The binder covers a patch made up of a helix, an exposed β-strand and the neighbouring loops on its target, an NAD(P)-binding domain-containing protein from the Terrabacteria group. All the structures and binding changes described here come from computation, not from measurement.

Target sequence: MARLRVAVLGLGEAGSAIAQDLLLAGAEVVGFDPVPEKTVPGLLRAQSEAEAAEGASLVLSVNWARVAREVAEKVAPVLRPGQVYADLLSTRQNWGPPL

Starting minibinder: MPDRLVTVTIEQQDENGRVLASVTLTVTERQIRMLRVVLRSLARLGIVRGRIYRVDESGRPVEVLSAGDGPWSLVDQ

Predicted starting complex, target first:
């Protein structure tokens, strides 16, 4: 069975933990973080958010709110039918409820 | 298992089991397996806010749910 490709955009504490869980579950994980040293064992690093997202069946953005918007703007032009994009707010500095 | 499309529901429930929000996705079985992993990870990490989009036939992301505080779970079919 071919492994499902999952993109993880943002490799802070939360994104790295999610990526590790996905790798253990047998996914092919492609990641990106602007900090080049951020990675996990077994993860394939892309050179950009769009490169990581292109060809992935699931695209997970794990960033706080301002960064998450910027990532979405970079990724939206390369999304294709059938992909699922999840904007998952990292909670290191909590993004409080808006209203 | 072939890449057939199935429809699944992701729910957010309160402490009494009342459904506060739900989203319905039409996805492949392989996507469901990995979504299950992701949702378990989110619960362990305390990540309860997010937006989920499915990309439609025109290539536009279609927001299917933006929900408040979680947790989120897949509803088995």
């Amino acid at each position: 069975m071919a492994r499902l490709r999952v993109a993880v955009l943002g490799l802070g504490e939360a994104g790295s933990a999610i990526a590790q869980d996905l790798l253990l579950a047998g996914a092919e994980v492609v990641g990106f973080d602007p900090v080049p040293e951020k990675t996990v064992p077994g993860l394939l690093r892309a050179q950009s958010e769009a490169e990581a997202a292109e060809g992935a069946s699931l695209v997970l953005s794990v960033n706080w709110a301002r960064v998450a918007r910027e990532v979405a703007e970079k990724v939206a032009p390369v999304l294709r039918p059938g992909q699922v994009y999840a904007d998952l707010l990292s909670t290191r500095q909590n993004w409080g409820p808006p209203l | 298992m072939p890449d057939r499309l199935v429809t699944v529901t992701i729910e957010q429930q309160d402490e009494n089991g009342r459904v506060l929000a739900s989203v319905t996705l039409t996805v492949t079985e392989r996507q469901i397996r990995m979504l299950r992993v992701v949702l378990r990870s989110l619960a362990r990490l305390g990540i309860v806010r997010g937006r989920i989009y499915r990309v439609d036939e025109s290539g536009r992301p279609v927001e299917v749910l933006s929900a408040g505080d979680g947790p989120w779970s897949l509803v088995d079919q």

The binder's first helix lies against the target's helix, and its third strand pairs with the target's strand. Each variant makes substitutions in the best binder so far, the incumbent, and is compared with it.

## Variant 1: positions 37 and 53

With Val37→Trp and Tyr53→Ala, the binder is predicted to bind the target far less readily. In the starting design, helical Val37 nestles against target Asp21, Leu22 and Ala25, while Tyr53, on the third strand, pairs its backbone with target Tyr85 and packs against it. The variant cannot be placed reliably on the target. Tryptophan may crowd the helices and alanine gives up an aromatic surface, so either could be responsible.

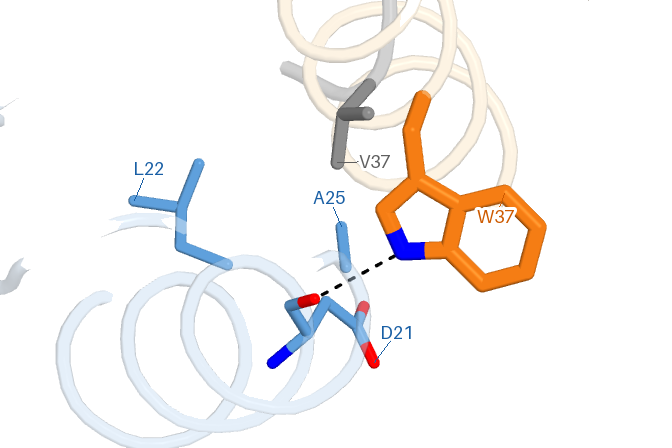
Val37→Trp beside target Asp21, Leu22 and Ala25, with the old side chain gray, the new one orange and target residues blue. Here and below, any dashes link polar atoms that lie close in one sampled model; the text follows the consensus of the predictions, so the two can differ.

## Variant 2: positions 34 and 44

Modelling Met34→Lys with Arg44→Gln suggests that the pair badly hurts binding. On the binder's helix, Met34 fills a hydrophobic patch of target Leu4, Val6, Leu22, Ala25 and Ala27, and Arg44 forms a salt bridge with target Asp21. No trustworthy bound arrangement emerges. Burying a lysine is plausibly costly, but losing the salt bridge could also matter.

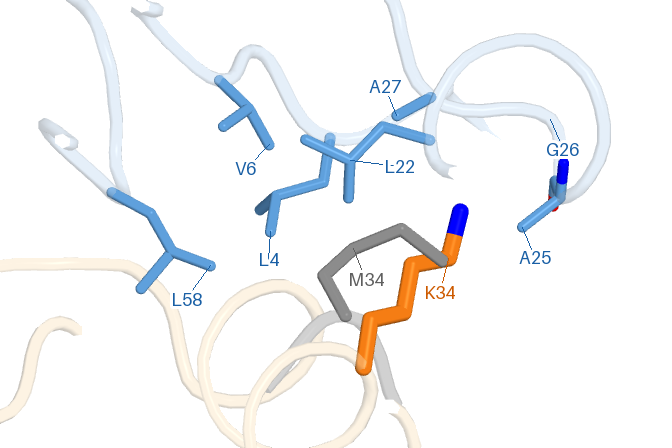
Met34→Lys, laid onto the earlier design's pose, near target Leu4, Val6, Leu22, Ala25 and Ala27.

## Variant 3: positions 1 and 41

In the Met1→Ser, Ser41→Arg variant, the predicted bond with the target is stronger than in the incumbent. Neither residue at position 1 has a lasting target contact. Helical Ser41 offers a hydrogen bond to target Asp21, whereas arginine packs along target Ala17, Ile18 and Asp21 and takes over the salt bridge from binder Arg44. That combination of packing and charge is the likelier source of the gain, although it is not tested alone. Both substitutions carry forward.

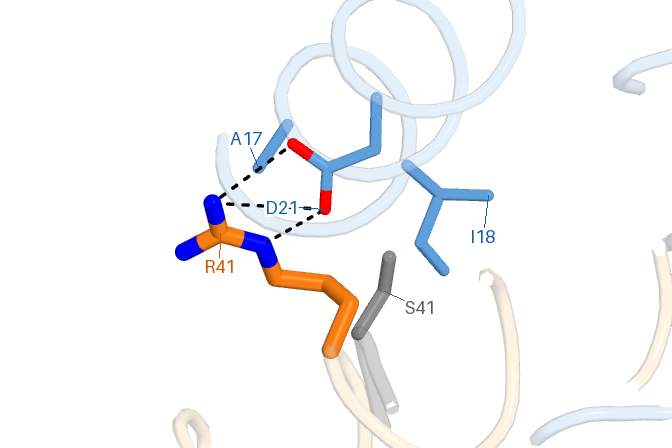
Ser41→Arg beside target Ala17, Ile18 and Asp21.

## Variant 4: positions 30 and 31

Incorporating Arg30→Ala and Gln31→Leu is expected to leave affinity about the same. Both sit early in the binder's helix. Ala30 still touches target Leu4 but loses arginine's hydrogen bond to the target's Ala2 backbone. Leu31 trades glutamine's hydrogen bonds to the backbone of target Ser57 and Gly82 for packing on Leu4 and Ser57. The nonpolar contact may offset the polar losses. Neither substitution is kept from this variant.

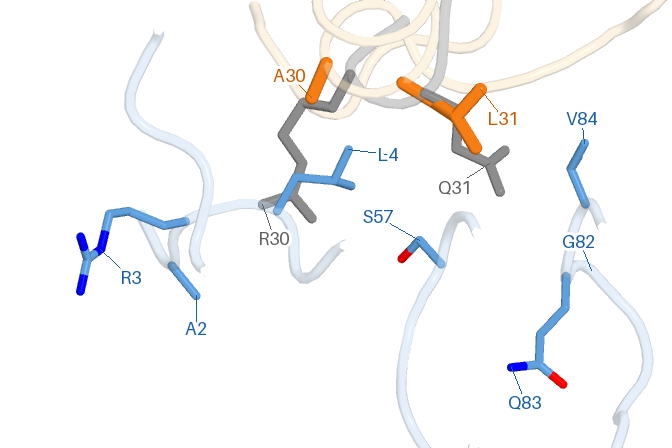
Arg30→Ala and Gln31→Leu near target Ala2, Leu4, Ser57 and Gly82.

## Variant 5: positions 41 and 49

Judged against the incumbent, the Arg41→Pro, Arg49→Phe variant has a looser predicted hold on the target. Pro41 only grazes target Ile18 and Asp21, makes no salt bridge and may distort the binder's helix. In the following loop, Arg49 packs on target Leu89 and shares a backbone hydrogen bond with it, while Phe49 rests on target Leu88 instead. A few contacts appear elsewhere, but apparently do not make up for these losses.

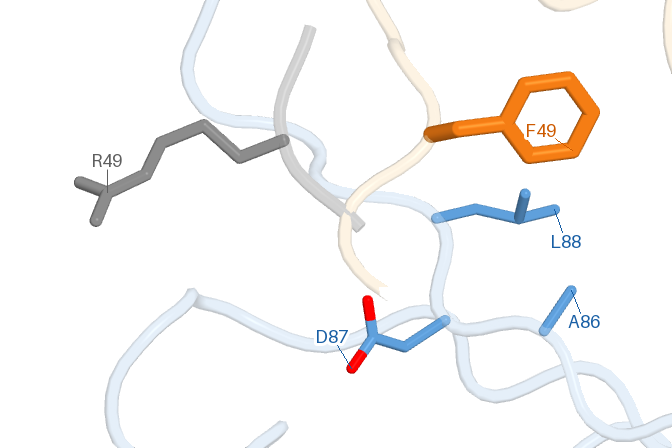
Arg49→Phe near target Ala86, Asp87 and Leu88, with the old binder laid onto the new pose.

## Variant 6: positions 37 and 55

Given Val37→Lys and Val55→Asp, the binder is expected to engage the target much less readily. Val37 lies against target Asp21 and Leu22. Val55, on the third strand, packs on target Leu79, Arg80 and Pro81 and pairs its backbone with Gly82 and Gln83. The variant's position on the target is uncertain. Opposite charges lie near both new side chains, but the cost of stripping water from charged groups in these snug sites may outweigh any attraction.

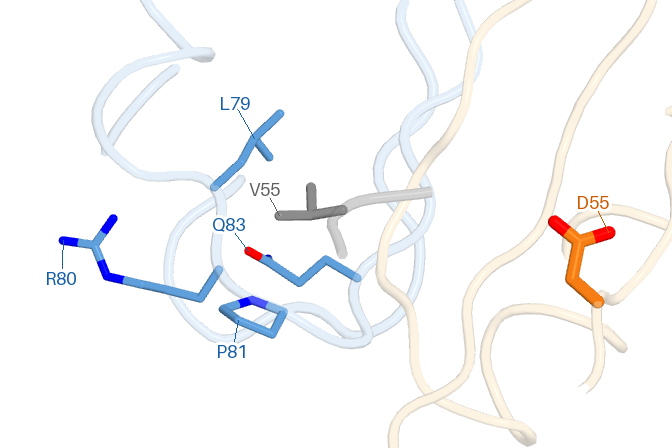
Val55→Asp, laid onto the earlier design's pose, near target Leu79, Arg80, Pro81 and Gln83.

## Variant 7: positions 41 and 46

Evaluated together, Arg41→Leu and Gly46→Asn are predicted to hurt binding severely. Leu41 still packs on target Ala17, Ile18 and Asp21 but cannot form the salt bridge, which suggests that arginine's charge matters. Loop position 46 makes no consistent target contact either way, though glycine may permit a turn that asparagine strains. The contacts alone do not explain why this pair costs more than the one containing Pro41.

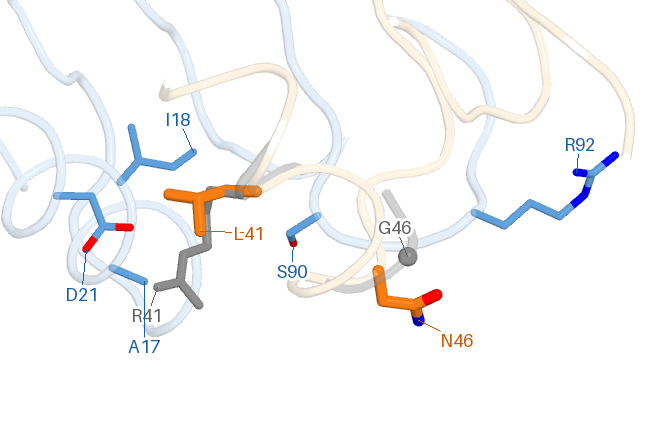
Arg41→Leu and Gly46→Asn with target Ala17, Ile18, Asp21, Ser90 and Arg92.

## Variant 8: positions 23 and 31

With Val23→Ala and Gln31→Leu, the modelled bond with the target is stronger than the incumbent's. Position 23, on the binder's second strand, stays clear of the target. Leu31 again replaces glutamine's hydrogen bonds with packing, this time reaching target Leu58 and Val84 as well as Leu4 and Ser57. The fuller hydrophobic fit could explain the gain, but Leu31 brought none alongside Ala30, so its partner substitution may matter. This variant becomes the incumbent.

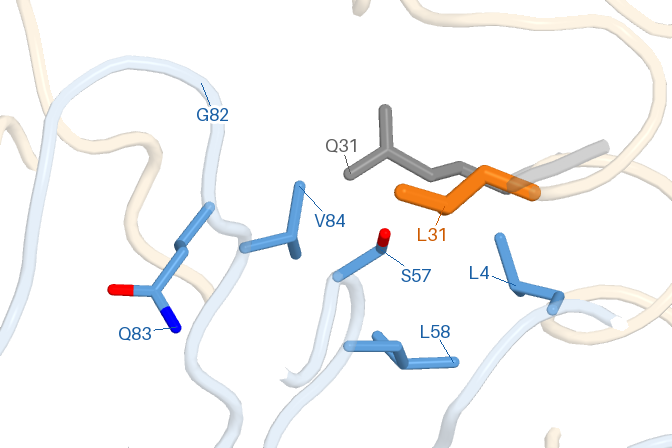
Gln31→Leu among target Leu4, Ser57, Leu58 and Val84.

## Variant 9: positions 51 and 59

Introducing Arg51→Phe and Gly59→Met is predicted to reduce affinity. Arg51, on the third strand, packs on target Trp95 and Pro98 and hydrogen-bonds to the Gly96 backbone. Phe51 retains the backbone pairing with target Asp87, but its ring moves to Asn94 and cannot supply that side-chain hydrogen bond. Met59, on the fourth strand, adds packing on target Arg80 and Pro81, which glycine hardly reached. The losses at 51 seem the likelier cause.

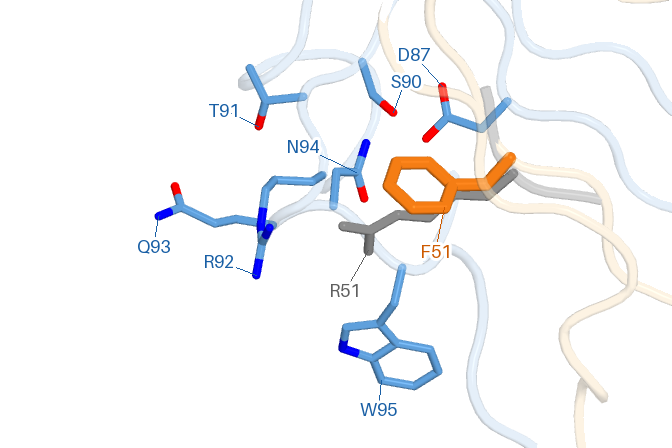
Arg51→Phe near target Asp87, Asn94 and Trp95.

## Variant 10: positions 50 and 51

Next to the incumbent, the Gly50→Phe, Arg51→His variant's computed hold is neither firmer nor looser. Loop residue Gly50 only brushes target Asp87 and Trp95, while phenylalanine packs on Leu88. His51 keeps the pairing with target Asp87, lies against Arg92 and Gln93, and hydrogen-bonds to the Arg92 backbone. A polar side chain may therefore serve at 51 with different partners, although Phe50 could be masking a loss. The incumbent stays.

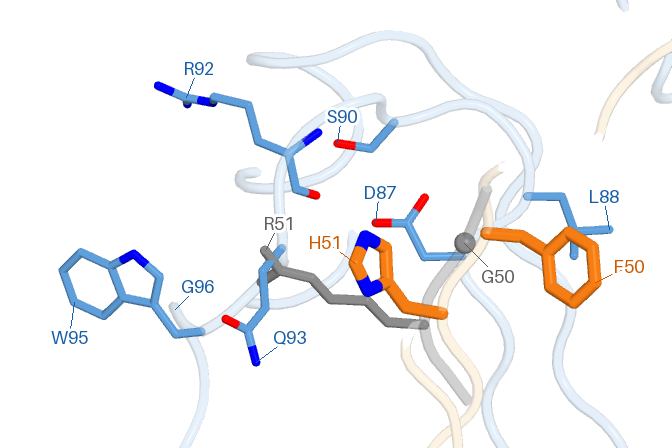
Gly50→Phe and Arg51→His near target Asp87, Leu88, Arg92 and Gln93.

## Variant 11: positions 34 and 55

Carrying Met34→Phe and Val55→Pro, the binder is predicted to bind less readily. Phe34 covers methionine's patch and adds target Gly26, but neighbouring binder Leu31 loses target Ser57 and Val84, perhaps displaced by the ring. Pro55 keeps most of valine's packing yet loses the backbone hydrogen bonds to target Gly82 and Gln83. Proline has no amide hydrogen to donate, making it a poor fit for a paired strand.

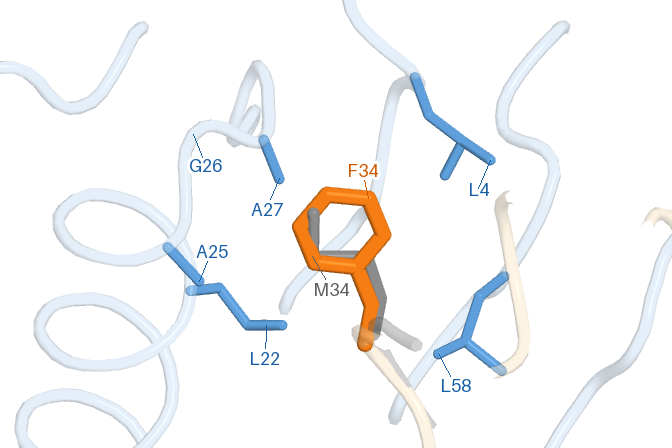
Met34→Phe among target Leu4, Leu22, Ala25, Gly26 and Ala27.

## Variant 12: positions 54 and 69

When Arg54→Glu and Asp69→Ala are modelled, they neither help nor hurt binding appreciably. Strand residue 54 skims target Gln83 as arginine, and Gln83 and Val84 as glutamate. Ala69, in a loop, gives up aspartate's salt bridge with target Arg92. Unless the effects cancel, neither charge contributes much, as is common at the wet rim of an interface. Neither substitution is adopted.

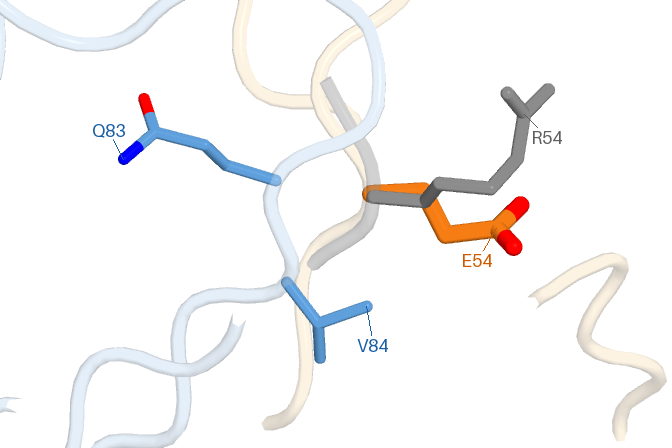
Arg54→Glu beside target Gln83 and Val84.

## Variant 13: positions 52 and 54

In the Ile52→Leu, Arg54→Val variant, the computed bond with the target is stronger than in the incumbent. Ile52 makes only glancing contact with the target strand, whereas leucine, branching farther from the backbone, settles onto target Val84 and Ala86. Val54 remains marginal, though valine's preference for strands may steady the pairing. Binder Arg51 also gains packing on target Pro97. The credit cannot be divided, and both substitutions carry forward.

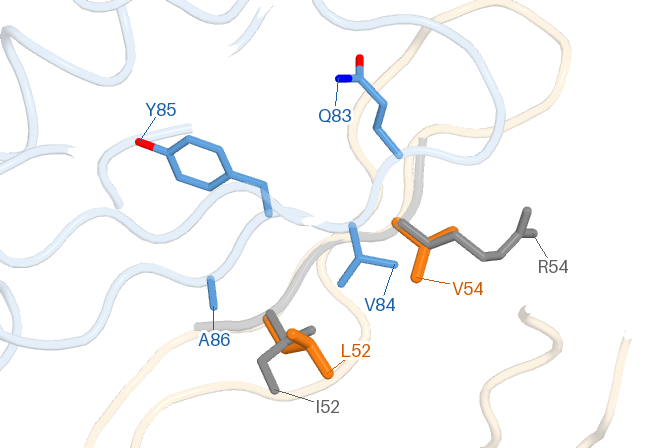
Ile52→Leu and Arg54→Val along target Gln83, Val84, Tyr85 and Ala86.

## Variant 14: positions 49 and 52

Incorporating Arg49→Glu and Leu52→Pro is expected to reduce affinity sharply. Loop residue 49 moves from target Thr91 to a salt bridge with Arg92, which looks favourable by itself. Pro52 keeps target Ala86 but loses Val84, and binder Arg51, Tyr53 and Pro61 let go of the target's Pro97–Leu99 stretch. A proline distorting the strand would account for these scattered losses, although Glu49 cannot be cleared.

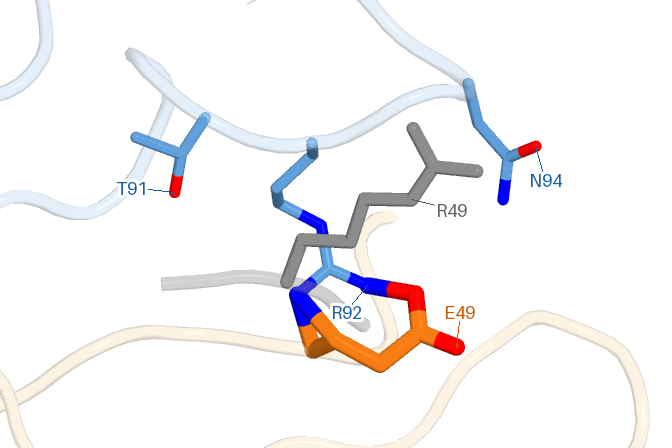
Arg49→Glu near target Thr91, Arg92 and Asn94.

## Variant 15: positions 55 and 56

Compared with the incumbent, the Val55→Asp, Asp56→Ser variant has a far looser predicted hold. Asp55 touches only target Pro81, losing both the wider packing and the backbone bonds to Gly82 and Gln83. Ser56 gives up merely a faint contact with target Pro81. Asp55 has now accompanied a large loss with different partners, which points to valine as an anchor for this end of the strand.

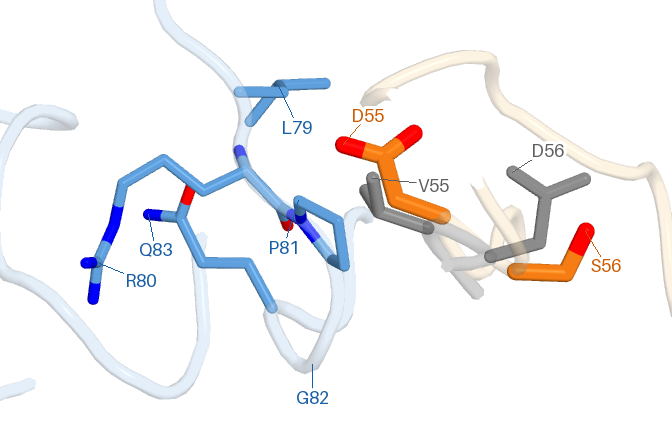
Val55→Asp and Asp56→Ser near target Leu79, Arg80, Pro81, Gly82 and Gln83.

## Variant 16: positions 7 and 30

With Thr7→Glu and Arg30→Ala, the binder is predicted to bind much as before. Position 7, on the first strand, does not engage the target. Ala30 again keeps target Leu4 and drops the hydrogen bond to Ala2, suggesting that this bond is dispensable. Binder contacts with target Pro97 and Leu99 also disappear with no clear penalty, so their loss alone probably does not explain variant 14. The incumbent stands.

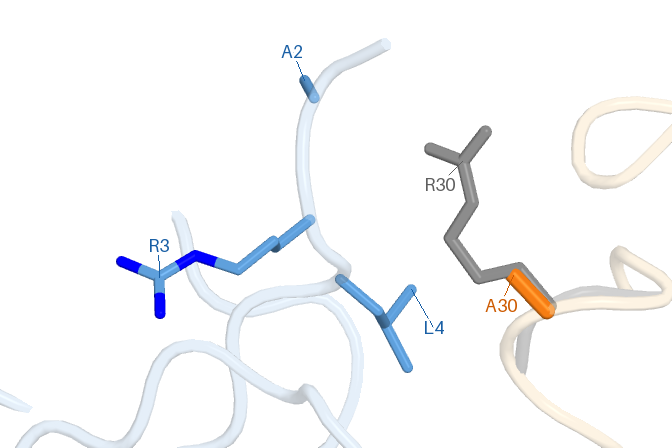
Arg30→Ala beside target Ala2, Arg3 and Leu4.

## What this target wants

The best design is variant 13, which combines Met1→Ser, Val23→Ala, Gln31→Leu, Ser41→Arg, Ile52→Leu and Arg54→Val. It is predicted to bind far better than the starting design, with a confidently modelled interface.

Final sequence: SPDRLVTVTIEQQDENGRVLASATLTVTERLIRMLRVVLRRLARLGIVRGRLYVVDESGRPVEVLSAGDGPWSLVDQ

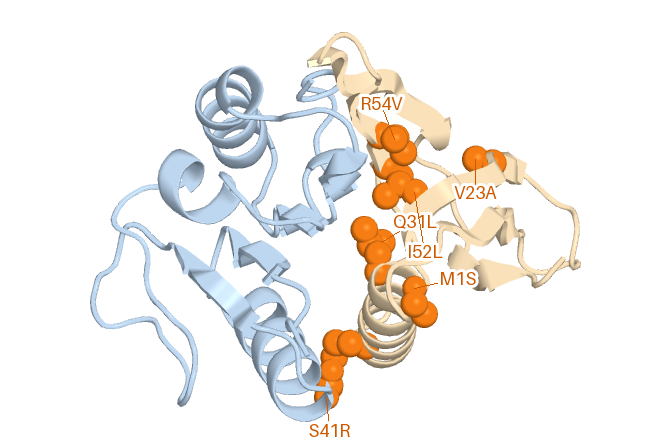
The final complex, with the target pale blue, the binder pale orange and the side chains that differ from the start as orange spheres.

Since the substitutions came in pairs, individual preferences are inferences. On the binder's helix, the predictions favor moderately sized hydrophobic side chains: Leu31 against target Leu4 and Val84, and Met34, Val37 and Val38 around target Leu22. At binder position 41 they favor arginine, which both packs on the target helix and pairs with its Asp21.

On the binder's third strand, they favor unbroken backbone pairing from positions 51, 53 and 55 to the target's Gly82–Asp87 stretch. The preferred side chains are a hydrogen-bonding one at 51, leucine at 52, tyrosine at 53 against target Tyr85, and valine at 55. Binder positions 7, 30, 54 and 69 appear more forgiving.

The predictions argue against charges at binder positions 34, 37 and 55, large rings at 34 and 37, loss of the positive charge at 41, and proline in the contact helix or the paired strand.